Student: A lysine stands out on one of the target's helices: in the starting model it forms a salt bridge with an aspartate on the antibody's heavy chain and also lies against a phenylalanine. The target is a glutaredoxin domain-containing protein from Anaerofustis, and the binder is an antibody Fv.
Target sequence: MSFKMYGMNSCIDCINAKKLLKEKNINYELIEITEDTTSMKEFLKLRDNLNEFVKVRQRSTIGVPFFVFDDGKMTFDVDEAIEHYKK
Starting antibody: VH: EVQLVESGGGVVQPGRSLRLSCAASGFTFLIYDMHWVRQAPGKGLEWVAVIRFGDDEKYYADSVKGRFTISRDNSKSTLYLQMNNLRAEDTAVYYCARAVIPIASLGKPPPSQLAYWGQGTLVTVSS VL: QSVLTQPPSVSAAPGQKVTISCSGSSSNIGRSSVSWYQQLPGTAPKLLIYDNNKRPSGIPDRFSGSKSGTSATLGITGLQTGDEADYYCGTWDSSLNAVVFGGGTKLTVL

Co-folded model of the target and the binder:
């Protein structure tokens, strides 16, 4: 199942997620949220509106890495993303 | 299961207005591009409009530009079509449809591939 | 008329194969993915093929799609009487900034 990963280069969890995904030969679309305003706006629409981000908004954290699959599955957990990819 | 249920159709006179609604359930409404497609009696499909995920990018068929407005209320999982200055050629069954994939990249064309369709609601514009 | 051109009708006997063509231009099929829809009498359209040649879950493999240049083709093998329907191609047109459909093809199984 194909997916997007929202991340940023300065995020250690994103760096570790990219490393793990590369080690497992998993192909995905990376959305680097700091690359341009279009990518940042795309992410902020999710972060500001989704129930999955309630704690992120309350804690004032960024909320990356975040994974969105073509079937609508969403998760913050790279291991859960890897498991769903195999489906 | 994914469900789309249109409502608000009816018989109206030319020049009048009508607002269609589409209640969505069984999926995360916010992350999908949503479309209206219409079909005049005995005719083929005619695309009407799309609103991208979120609510800030909209496209319309030339035949409805300036008269119709697509909108969404993500808190209610509801898509809308405001139809103003209706004409006889607007008579059709109006379908609500959801894109195949969530979150097409902004700045690229919206996905035009429609995985789920409602049952439709009939709009008749007649004197 | 329709931006995408389809034959108005096709027919074949049960068990046979048909193809339905969809002709467009470089502003639509030439640069955007094609989808195909089946509309049984009195019902809403149903997605048969997306991304030129992919089948959604539940669509049997006797339905197939392909794209070459500015044209696309829907193939149906092992025809059944339940396949009698209208079939539409659709894609994005970059000149119109709009989704465009073909005029539809009525399939009759005789």
């Amino acid at each position: 199942m194909s997916f997007k990963m929202y991340g940023m280069n300065s995020c250690i969890d994103c760096i570790n997620a990219k490393k793990l995904l590369k080690e497992k030969n998993i192909n995905y679309e990376l959305i680097e949220i700091t690359e341009d305003t279009t990518s940042m706006k795309e992410f902020l629409k999710l972060r500001d509106n989704l129930n999955e981000f309630v704690k992120v908004r309350q804690r004032s954290t960024i909320g990356v890495p975040f994974f969105v699959f073509d079937d609508g599955k969403m998760t913050f957990d790279v291991d859960e993303a890897i498991e769903h990819y195999k489906k | 299961e994914v469900q789309l249920v249109e409502s608000g159709g009816g018989v109206v006179q030319p020049g009048r207005s009508l607002r269609l609604s589409c209640a969505a359930s069984g999926f995360t409404f916010l992350i999908y591009d949503m479309h209206w497609v219409r079909q005049a009696p005995g005719k083929g499909l005619e695309w009407v409009a799309v609103i991208r995920f979120g609510d800030d990018e909209k496209y319309y068929a030339d035949s409805v530009k300036g008269r119709f407005t697509i909108s969404r209320d993500n808190s209610k999982s509801t898509l809308y079509l405001q139809m103003n200055n209706l004409r006889a050629e607007d008579t059709a069954v109006y379908y609500c449809a959801r894109a195949v994939i969530p979150i097409a990249s902004l700045g690229k064309p919206p996905p035009s591939q429609l995985a789920y369709w409602g049952q439709g609601t009939l709009v008749t514009v007649s004197s | 008329q329709s931006v995408l051109t389809q034959p108005p009708s096709v027919s074949a006997a049960p068990g046979q194969k048909v193809t339905i063509s969809c002709s467009g231009s470089s502003s639509n099929i030439g640069r955007s993915s094609v989808s195909w829809y089946q509309q049984l009498p009195g019902t809403a359209p149903k997605l048969l093929i997306y991304d030129n040649n992919k089948r959604p879950s539940g669509i049997p493999d006797r339905f197939s799609g392909s794209k070459s240049g500015t044209s696309a083709t829907l193939g149906i093998t092992g025809l059944q009487t339940g396949d009698e329907a209208d079939y539409y191609c659709g894609t994005w047109d970059s000149s119109l900034n709009a989704v465009v459909f073909g005029g539809g093809t009525k399939l009759t199984v005789l």
Which residues are these, and what surrounds them?

Tutor: The lysine is the target's K45, and its partners are heavy-chain D56 and F53. Residues are numbered sequentially along each chain shown. Nearby on the target are the helix residues E42, L46 and N49, the strand residues K4, V68 and M74, and an acidic loop with D70 and D71. Heavy-chain T28, L30 and I31 cover the M74, L50 and N49 side, while I101, P102, I103 and L106 reach the rest. All the contacts we will discuss come from the heavy chain. Both the structures and the binding effects here are computed predictions; nothing has been measured.

Student: Take the mutant with heavy-chain Y32→W and S105→A. Y32 only grazes the target's D70, D71 and G72, and S105 makes light contact with K4, E29 and E42. What happens?

Tutor: This pair is predicted to stabilize the complex, by a plain margin, so both changes enter the running best. W32 now packs against the target's D71, perhaps because its larger aromatic surface covers more of the loop. A105 still makes only light contact. Heavy-chain A104 gains a backbone H-bond to K4, and L106 shifts from E42 towards T38 and S39. Since the changes came together, neither can claim the gain.

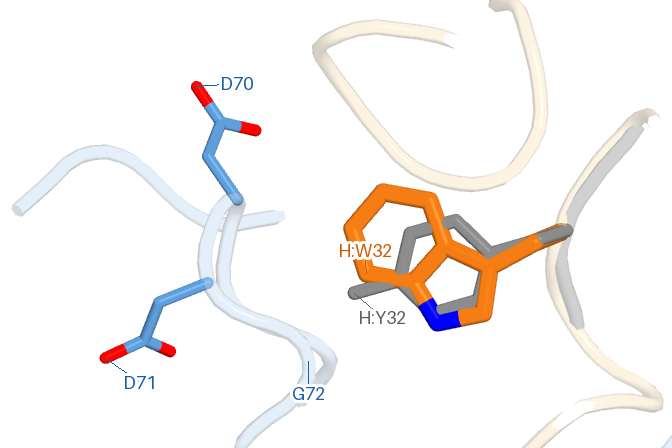
Heavy-chain Y32→W beside the target's D70, D71 and G72, with the old side chain in gray, the new one in orange and target residues in blue. Each close-up shows one of several predicted models, with close polar atoms joined by dashes; the description keeps to bonds found in a majority of the models.

Student: Next, heavy-chain T28→A with P102→L. T28 sits against the target's M74, and P102 against D70. Both replacements are nonpolar, so does the interface tolerate them?

Tutor: Predicted binding is far weaker, and the running best stays as it was. The model finds no reliable placement for this mutant, so there are no new contacts to read. Alanine offers less surface than threonine for M74, and leucine is more flexible than proline beside D70. Either could matter, but the pair doesn't tell us which does.

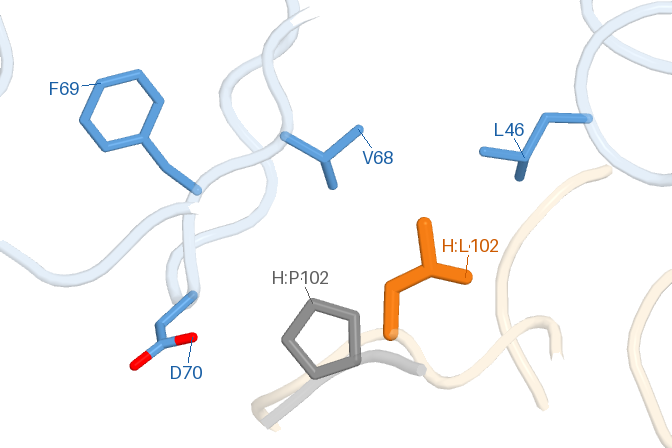
Heavy-chain P102→L, shown with the target's L46, V68, F69 and D70.

Student: What about heavy-chain I101→R together with I103→V? I101 rests on the target's D70. I103 contacts E42 and L46, and its backbone H-bonds to K4.

Tutor: The predicted effect is positive and plain, so the running best now carries both changes. R101 still packs on the target's D70, and its positive charge probably suits that acidic loop better than isoleucine did. V103 keeps every contact I103 had, with a smaller side chain. L106 regains E42 and adds K45, though A104 loses its backbone H-bond to K4. Again, the gain belongs to the pair.

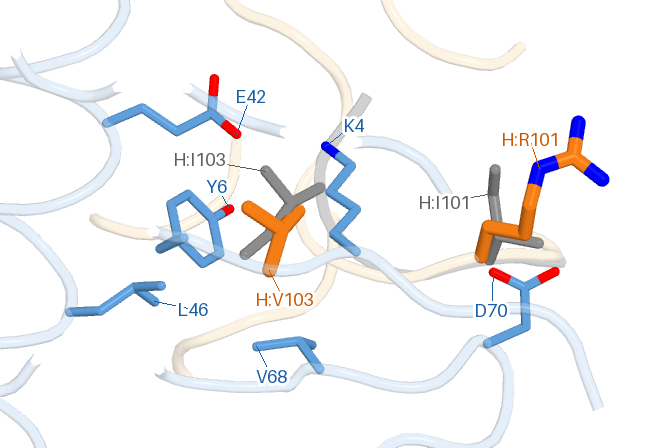
Heavy-chain I103→V and I101→R, with the target's K4, Y6, E42, L46, V68 and D70.

Student: Now heavy-chain F53→L and L106→I. F53 packs on the target's E42 and K45, while L106 covers K41, E42 and K45. These look like mild swaps.

Tutor: They look mild, yet this mutant is expected to be a much weaker binder, and the running best is unchanged. No dependable pose emerges, so the new contacts are unknown. F53→L gives up an aromatic ring, and L106→I keeps the greasy character but changes the side chain's shape. The loss can't be divided between them.

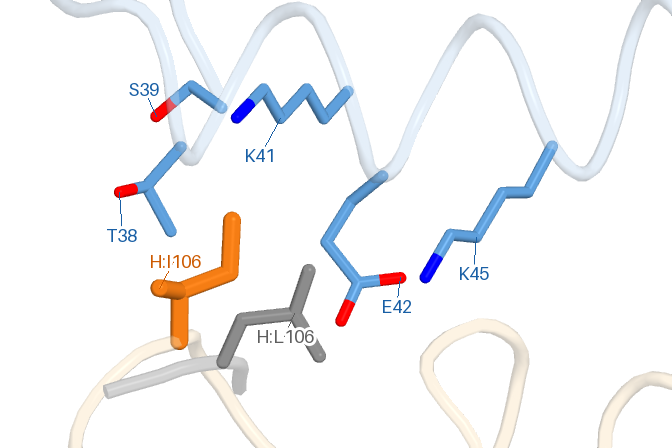
Heavy-chain L106→I near the target's T38, S39, K41, E42 and K45.

Student: Suppose heavy-chain W32 goes back to Y and R101 becomes S. W32 packs on the target's D71, and R101 on D70.

Tutor: That is predicted to destabilize the complex severely, so the running best holds. The model can't place this mutant with confidence either. The likely reason is that the acidic loop loses both a large aromatic surface and a positive charge at once. How much each one contributes remains open.

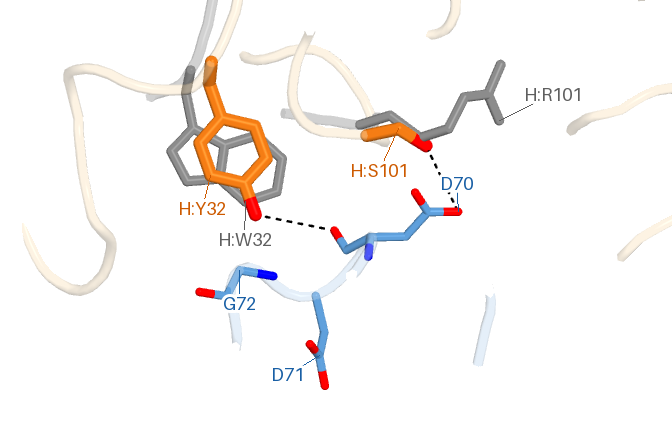
Heavy-chain W32→Y and R101→S at the target's D70, D71 and G72.

Student: Here is a single change: heavy-chain L106→P. L106 lies across the target's K41, E42 and K45. Could proline fill the same space?

Tutor: It is predicted to diminish binding, plainly though not drastically, and the running best stays. P106 settles on the target's I31, T38 and S39 instead, giving up all three earlier partners. F53 picks up L46 and R101 forms a salt bridge with D70, but these gains don't make up for the change. Proline is rigid and restricts the backbone, which may be why the loop sits differently. Here the loss does belong to position 106.

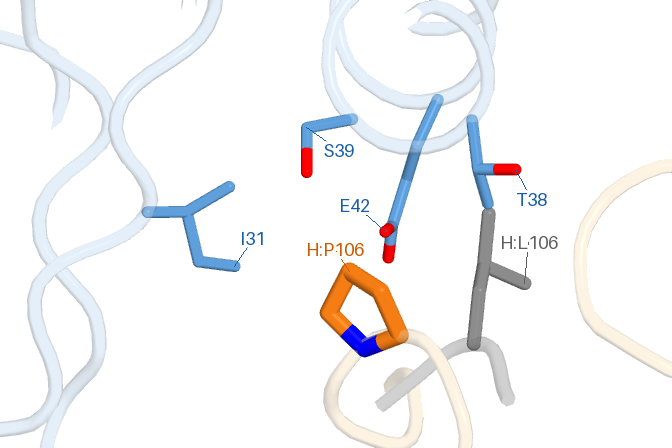
Heavy-chain L106→P, with the old binder laid onto the new pose, near the target's I31, T38, S39 and E42.

Student: And heavy-chain A105→S alone? A105 has only slight contact with the target's K4 and E42.

Tutor: Predicted binding is about the same, so the running best is kept. S105 gains an H-bond to the target's E29, while L106 loses its packing on K45. The new polar contact may simply be offset by that loss, or be worth little at this edge of the site.

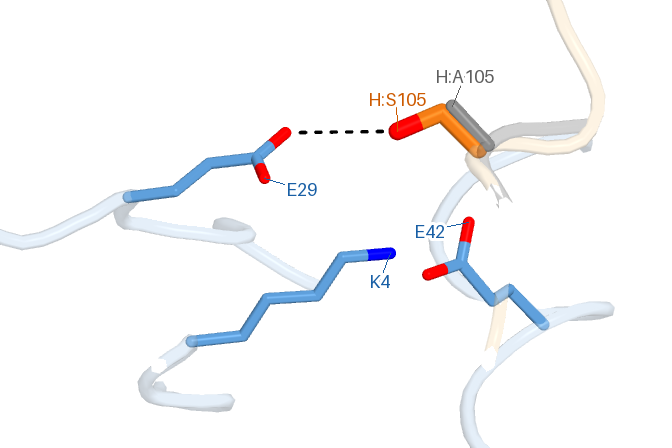
Heavy-chain A105→S, with the target's K4, E29 and E42.

Student: Heavy-chain P111→G is odd, because P111 has no steady contact with the target. Should it matter?

Tutor: It does, and by a wide margin: this mutant is expected to be a much stronger binder, and it becomes the running best. G111 doesn't touch the target either. The differences appear elsewhere, with W32 adding G72 and F53 gaining a backbone H-bond to K45. Those contacts don't fully explain so large an effect. One inference is that glycine, far more flexible than proline, lets the heavy-chain loop settle better. As the only change made, it earns the credit.

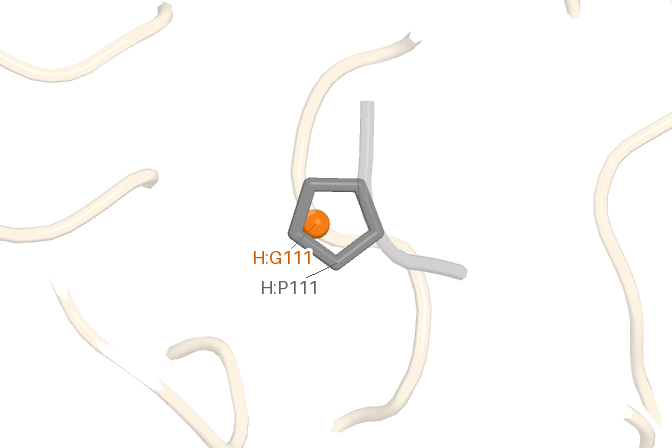
Heavy-chain P111→G, a position with no target residue close enough to be drawn.

Student: Now heavy-chain D56→V with A105→F. D56 holds the salt bridge to the target's K45, and A105 still only brushes K4 and E42.

Tutor: The predicted effect is strongly negative, and the running best stands. V56 still packs on K45, but it has no charge to pair with the lysine, which is a likely part of the problem. F105 reaches the target's I31, while F53 loses its backbone H-bond to K45 and L106 loses K41. Bulk at 105 may hurt as well; the pair can't separate the two.

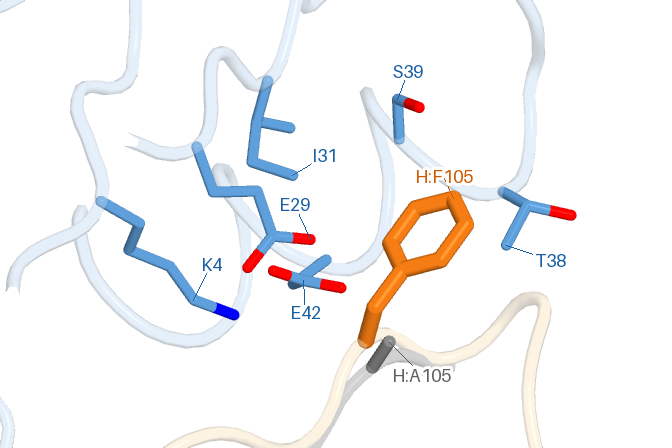
Heavy-chain A105→F among the target's K4, E29, I31, T38, S39 and E42.

Student: What if heavy-chain P102→F is paired with L106→V? P102 packs on the target's D70. L106 now packs on K41 and E42 and has a backbone H-bond to E42.

Tutor: Predicted binding is much weaker, with no trustworthy pose, so nothing carries forward. Phenylalanine is far bulkier than proline, and valine is shorter than leucine. Either might disturb the loop, but the result can't be assigned to one of them.

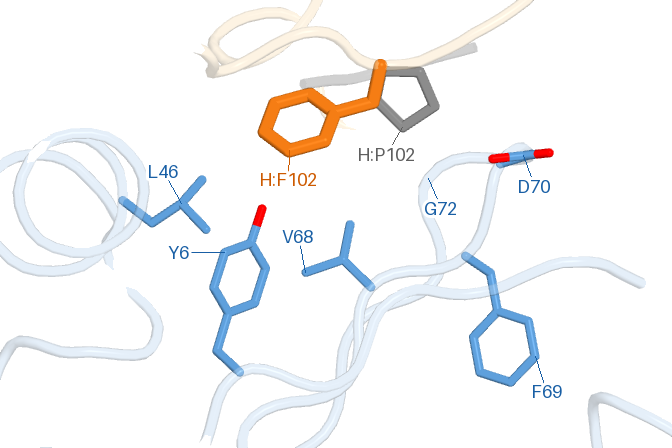
Heavy-chain P102→F, with the target's Y6, L46, V68, F69, D70 and G72.

Student: Does heavy-chain L106→P behave differently now that G111 is present? The old leucine touches K41 and E42, with that backbone H-bond to E42.

Tutor: Not in direction: it is again expected to be a plainly weaker binder, and the running best remains. P106 packs on the target's I31, S39 and E42 but loses K41 and the backbone H-bond. F53 also loses its backbone H-bond to K45, although P102 gains one to K4. Proline's rigidity remains a reasonable explanation, since the neighboring contacts rearrange too.

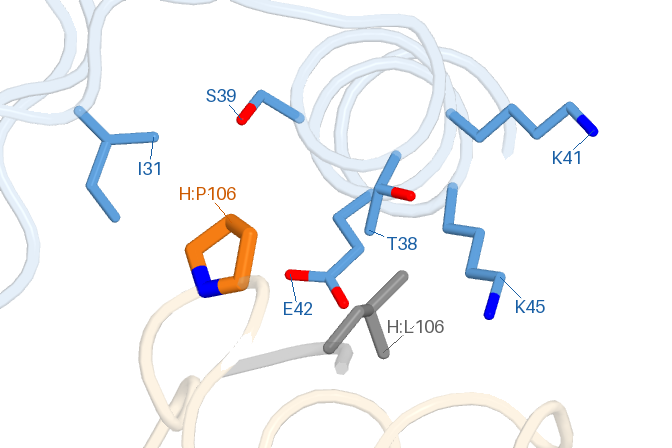
Heavy-chain L106→P in the G111 background, near the target's I31, T38, S39, K41, E42 and K45.

Student: Consider polar replacements: heavy-chain I31→Q and L106→N. I31 sits on the target's L50 and M74, and L106 on K41 and E42.

Tutor: This mutant is predicted to destabilize the complex badly. No reliable pose is found, and the running best doesn't move. I31 faces two nonpolar residues, so a polar glutamine is probably a poor match there. Asparagine also removes leucine's greasy surface, and the share of each change is unknown.

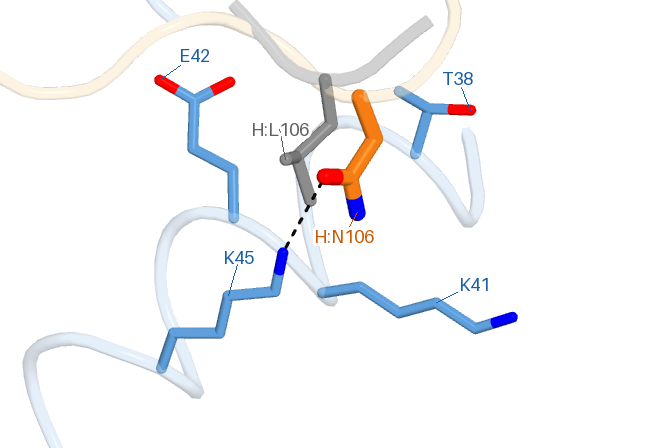
Heavy-chain L106→N beside the target's T38, K41, E42 and K45.

Student: Try heavy-chain A105→S in this background, where A105 still has only faint contact with K4 and E42.

Tutor: There is essentially no predicted change, and alanine stays in the running best. S105 now H-bonds to the target's K4 rather than E29. An added H-bond that leaves binding level suggests that this spot contributes little.

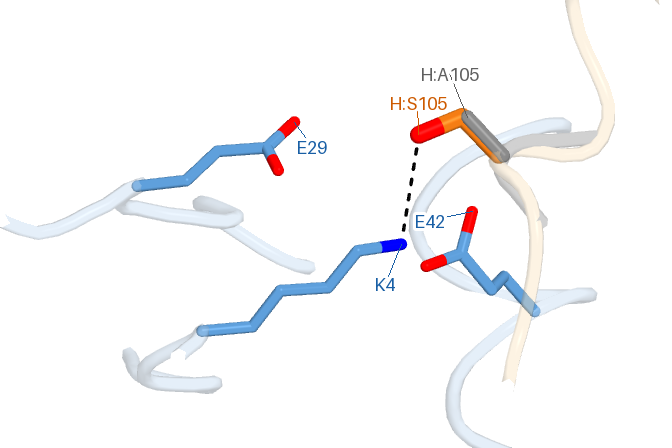
Heavy-chain A105→S in the G111 background, with the target's K4, E29 and E42.

Student: Heavy-chain D55→N removes a negative charge, but D55 has no steady target contact. Does the charge count?

Tutor: Apparently not: predicted binding is level with the running best, which is kept. N55 makes no steady contact either, so a neutral result fits.

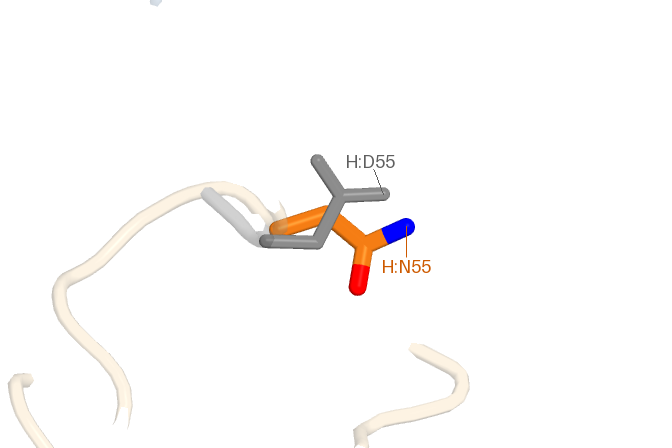
Heavy-chain D55→N, with no target residue close enough to be drawn.

Student: And D55→N combined with A105→S, both on the heavy chain? The first position touches nothing steadily, and the second only skims K4 and E42.

Tutor: The pair is predicted to bind about as well as the running best, so neither change is adopted. N55 remains clear of the target, and S105 again H-bonds to K4. The two positions look tolerant together as well as singly.

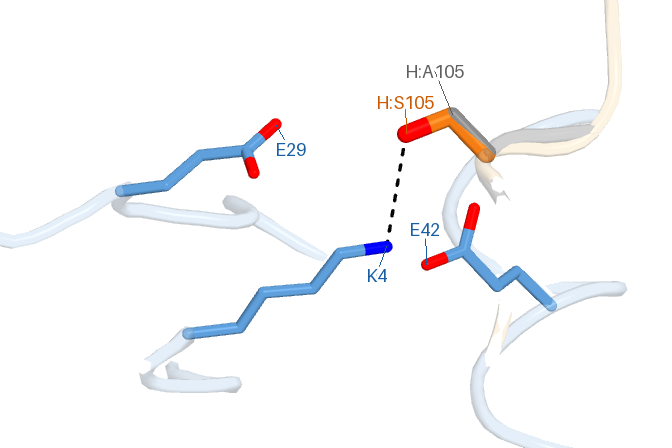
Heavy-chain A105→S, from the mutant that also carries D55→N, near the target's K4, E29 and E42.

Student: Now two large side chains shrink: heavy-chain W32→S and L106→G. W32 packs on the target's D71 and G72; L106 on K41 and E42, with its backbone H-bond to E42.

Tutor: Predicted binding falls sharply, no confident placement survives, and the running best stays. The simplest inference is lost surface, since serine and glycine can cover very little of what tryptophan and leucine covered. The split between them is unresolved.

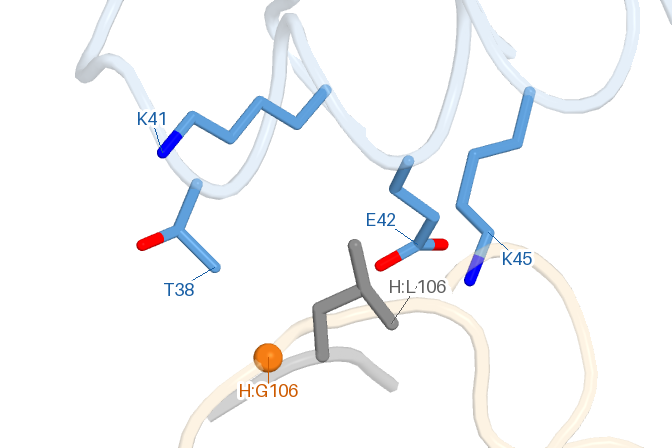
Heavy-chain L106→G, laid onto the earlier design's pose, with the target's T38, K41, E42 and K45.

Student: A gentler version might be heavy-chain W32→Y with A104→S. W32 covers D71 and G72, while A104 lightly touches K4.

Tutor: It is still expected to be a weaker binder, by a plain margin, so W32 and A104 are retained. Y32 only skims the target's D70, D71 and G72, and S104 has slight contact with E42. Tyrosine's smaller aromatic surface may account for the looser fit, though A104→S could share the blame.

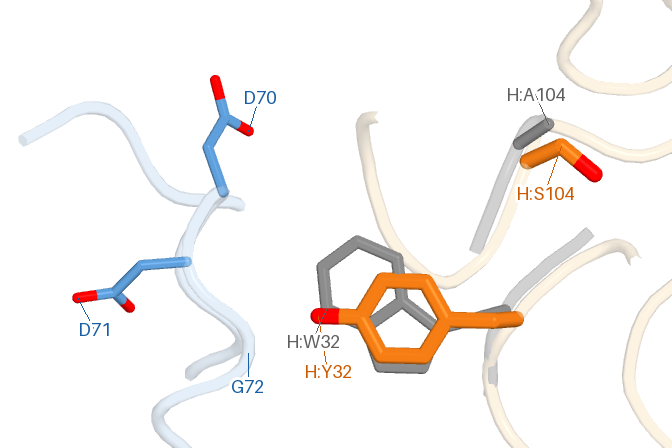
Heavy-chain W32→Y and A104→S, with the target's D70, D71 and G72.

Student: What about heavy-chain V103→F with L106→P? V103 packs on E42 and L46 and has a backbone H-bond to K4. L106 has the contacts we've described.

Tutor: The predicted effect is strongly negative, and the running best is unchanged. F103 keeps the backbone H-bond to K4 and packs on the target's Y6 and L46, but loses E42. P106 moves to T38, S39 and E42. New contacts appear, including a salt bridge from heavy-chain K108 to E29, without rescuing the mutant. L106→P alone brought a smaller loss, so the bulkier F103 probably adds to the harm.

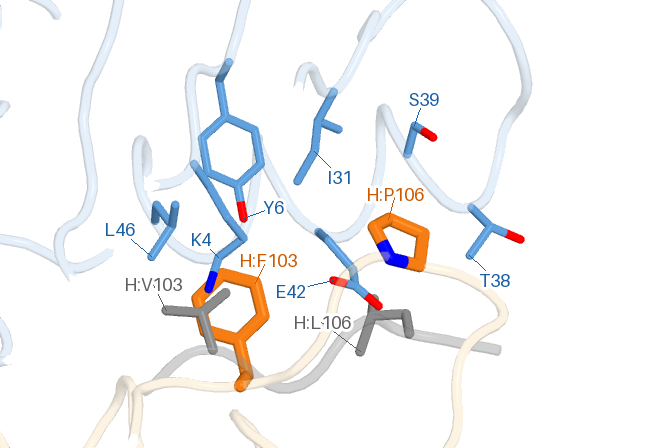
Heavy-chain V103→F and L106→P, with the target's K4, Y6, I31, T38, S39, E42 and L46.

Student: Which design stands at the end, then?

Tutor: The G111 mutant is the overall best. It carries heavy-chain Y32→W, I101→R, I103→V, S105→A and P111→G, and is predicted to bind far more strongly than the start.
Final antibody: VH: EVQLVESGGGVVQPGRSLRLSCAASGFTFLIWDMHWVRQAPGKGLEWVAVIRFGDDEKYYADSVKGRFTISRDNSKSTLYLQMNNLRAEDTAVYYCARAVRPVAALGKPPGSQLAYWGQGTLVTVSS VL: QSVLTQPPSVSAAPGQKVTISCSGSSSNIGRSSVSWYQQLPGTAPKLLIYDNNKRPSGIPDRFSGSKSGTSATLGITGLQTGDEADYYCGTWDSSLNAVVFGGGTKLTVL

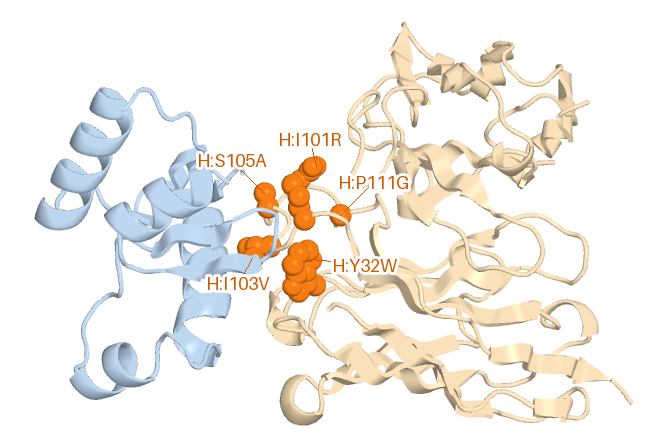
The whole final complex, with the target in pale blue, the binder in pale orange and the side chains that differ from the start as orange spheres.

Student: So what does this target want from a binder?

Tutor: The predictions favor a heavy chain that meets each patch in kind. At the acidic loop, a broad aromatic W32 looks best against D71 and G72, and a positive R101 suits D70, though neither was tested alone. P102 also packs on D70, and both mutants that replaced it fared far worse, always with a second change. At K45, keep the negative D56 and the aromatic F53; the evidence there also comes from pairs. Nonpolar I31 suits L50 and M74, with T28 beside it on M74.

Position 106 gives the firmest contact lesson: keep leucine over K41 and E42. Proline alone weakened predicted binding in two backgrounds, and I, V, N and G all appeared in much weaker pairs. At 103, a compact valine with its backbone H-bond to K4 is favored, and phenylalanine is best avoided. Positions 55 and 105 tolerate small changes, so an extra H-bond at 105 isn't worth chasing, while bulk there is a risk. Finally, look beyond the contacts: G111 never touches the target, yet it brought the largest predicted gain of any single change.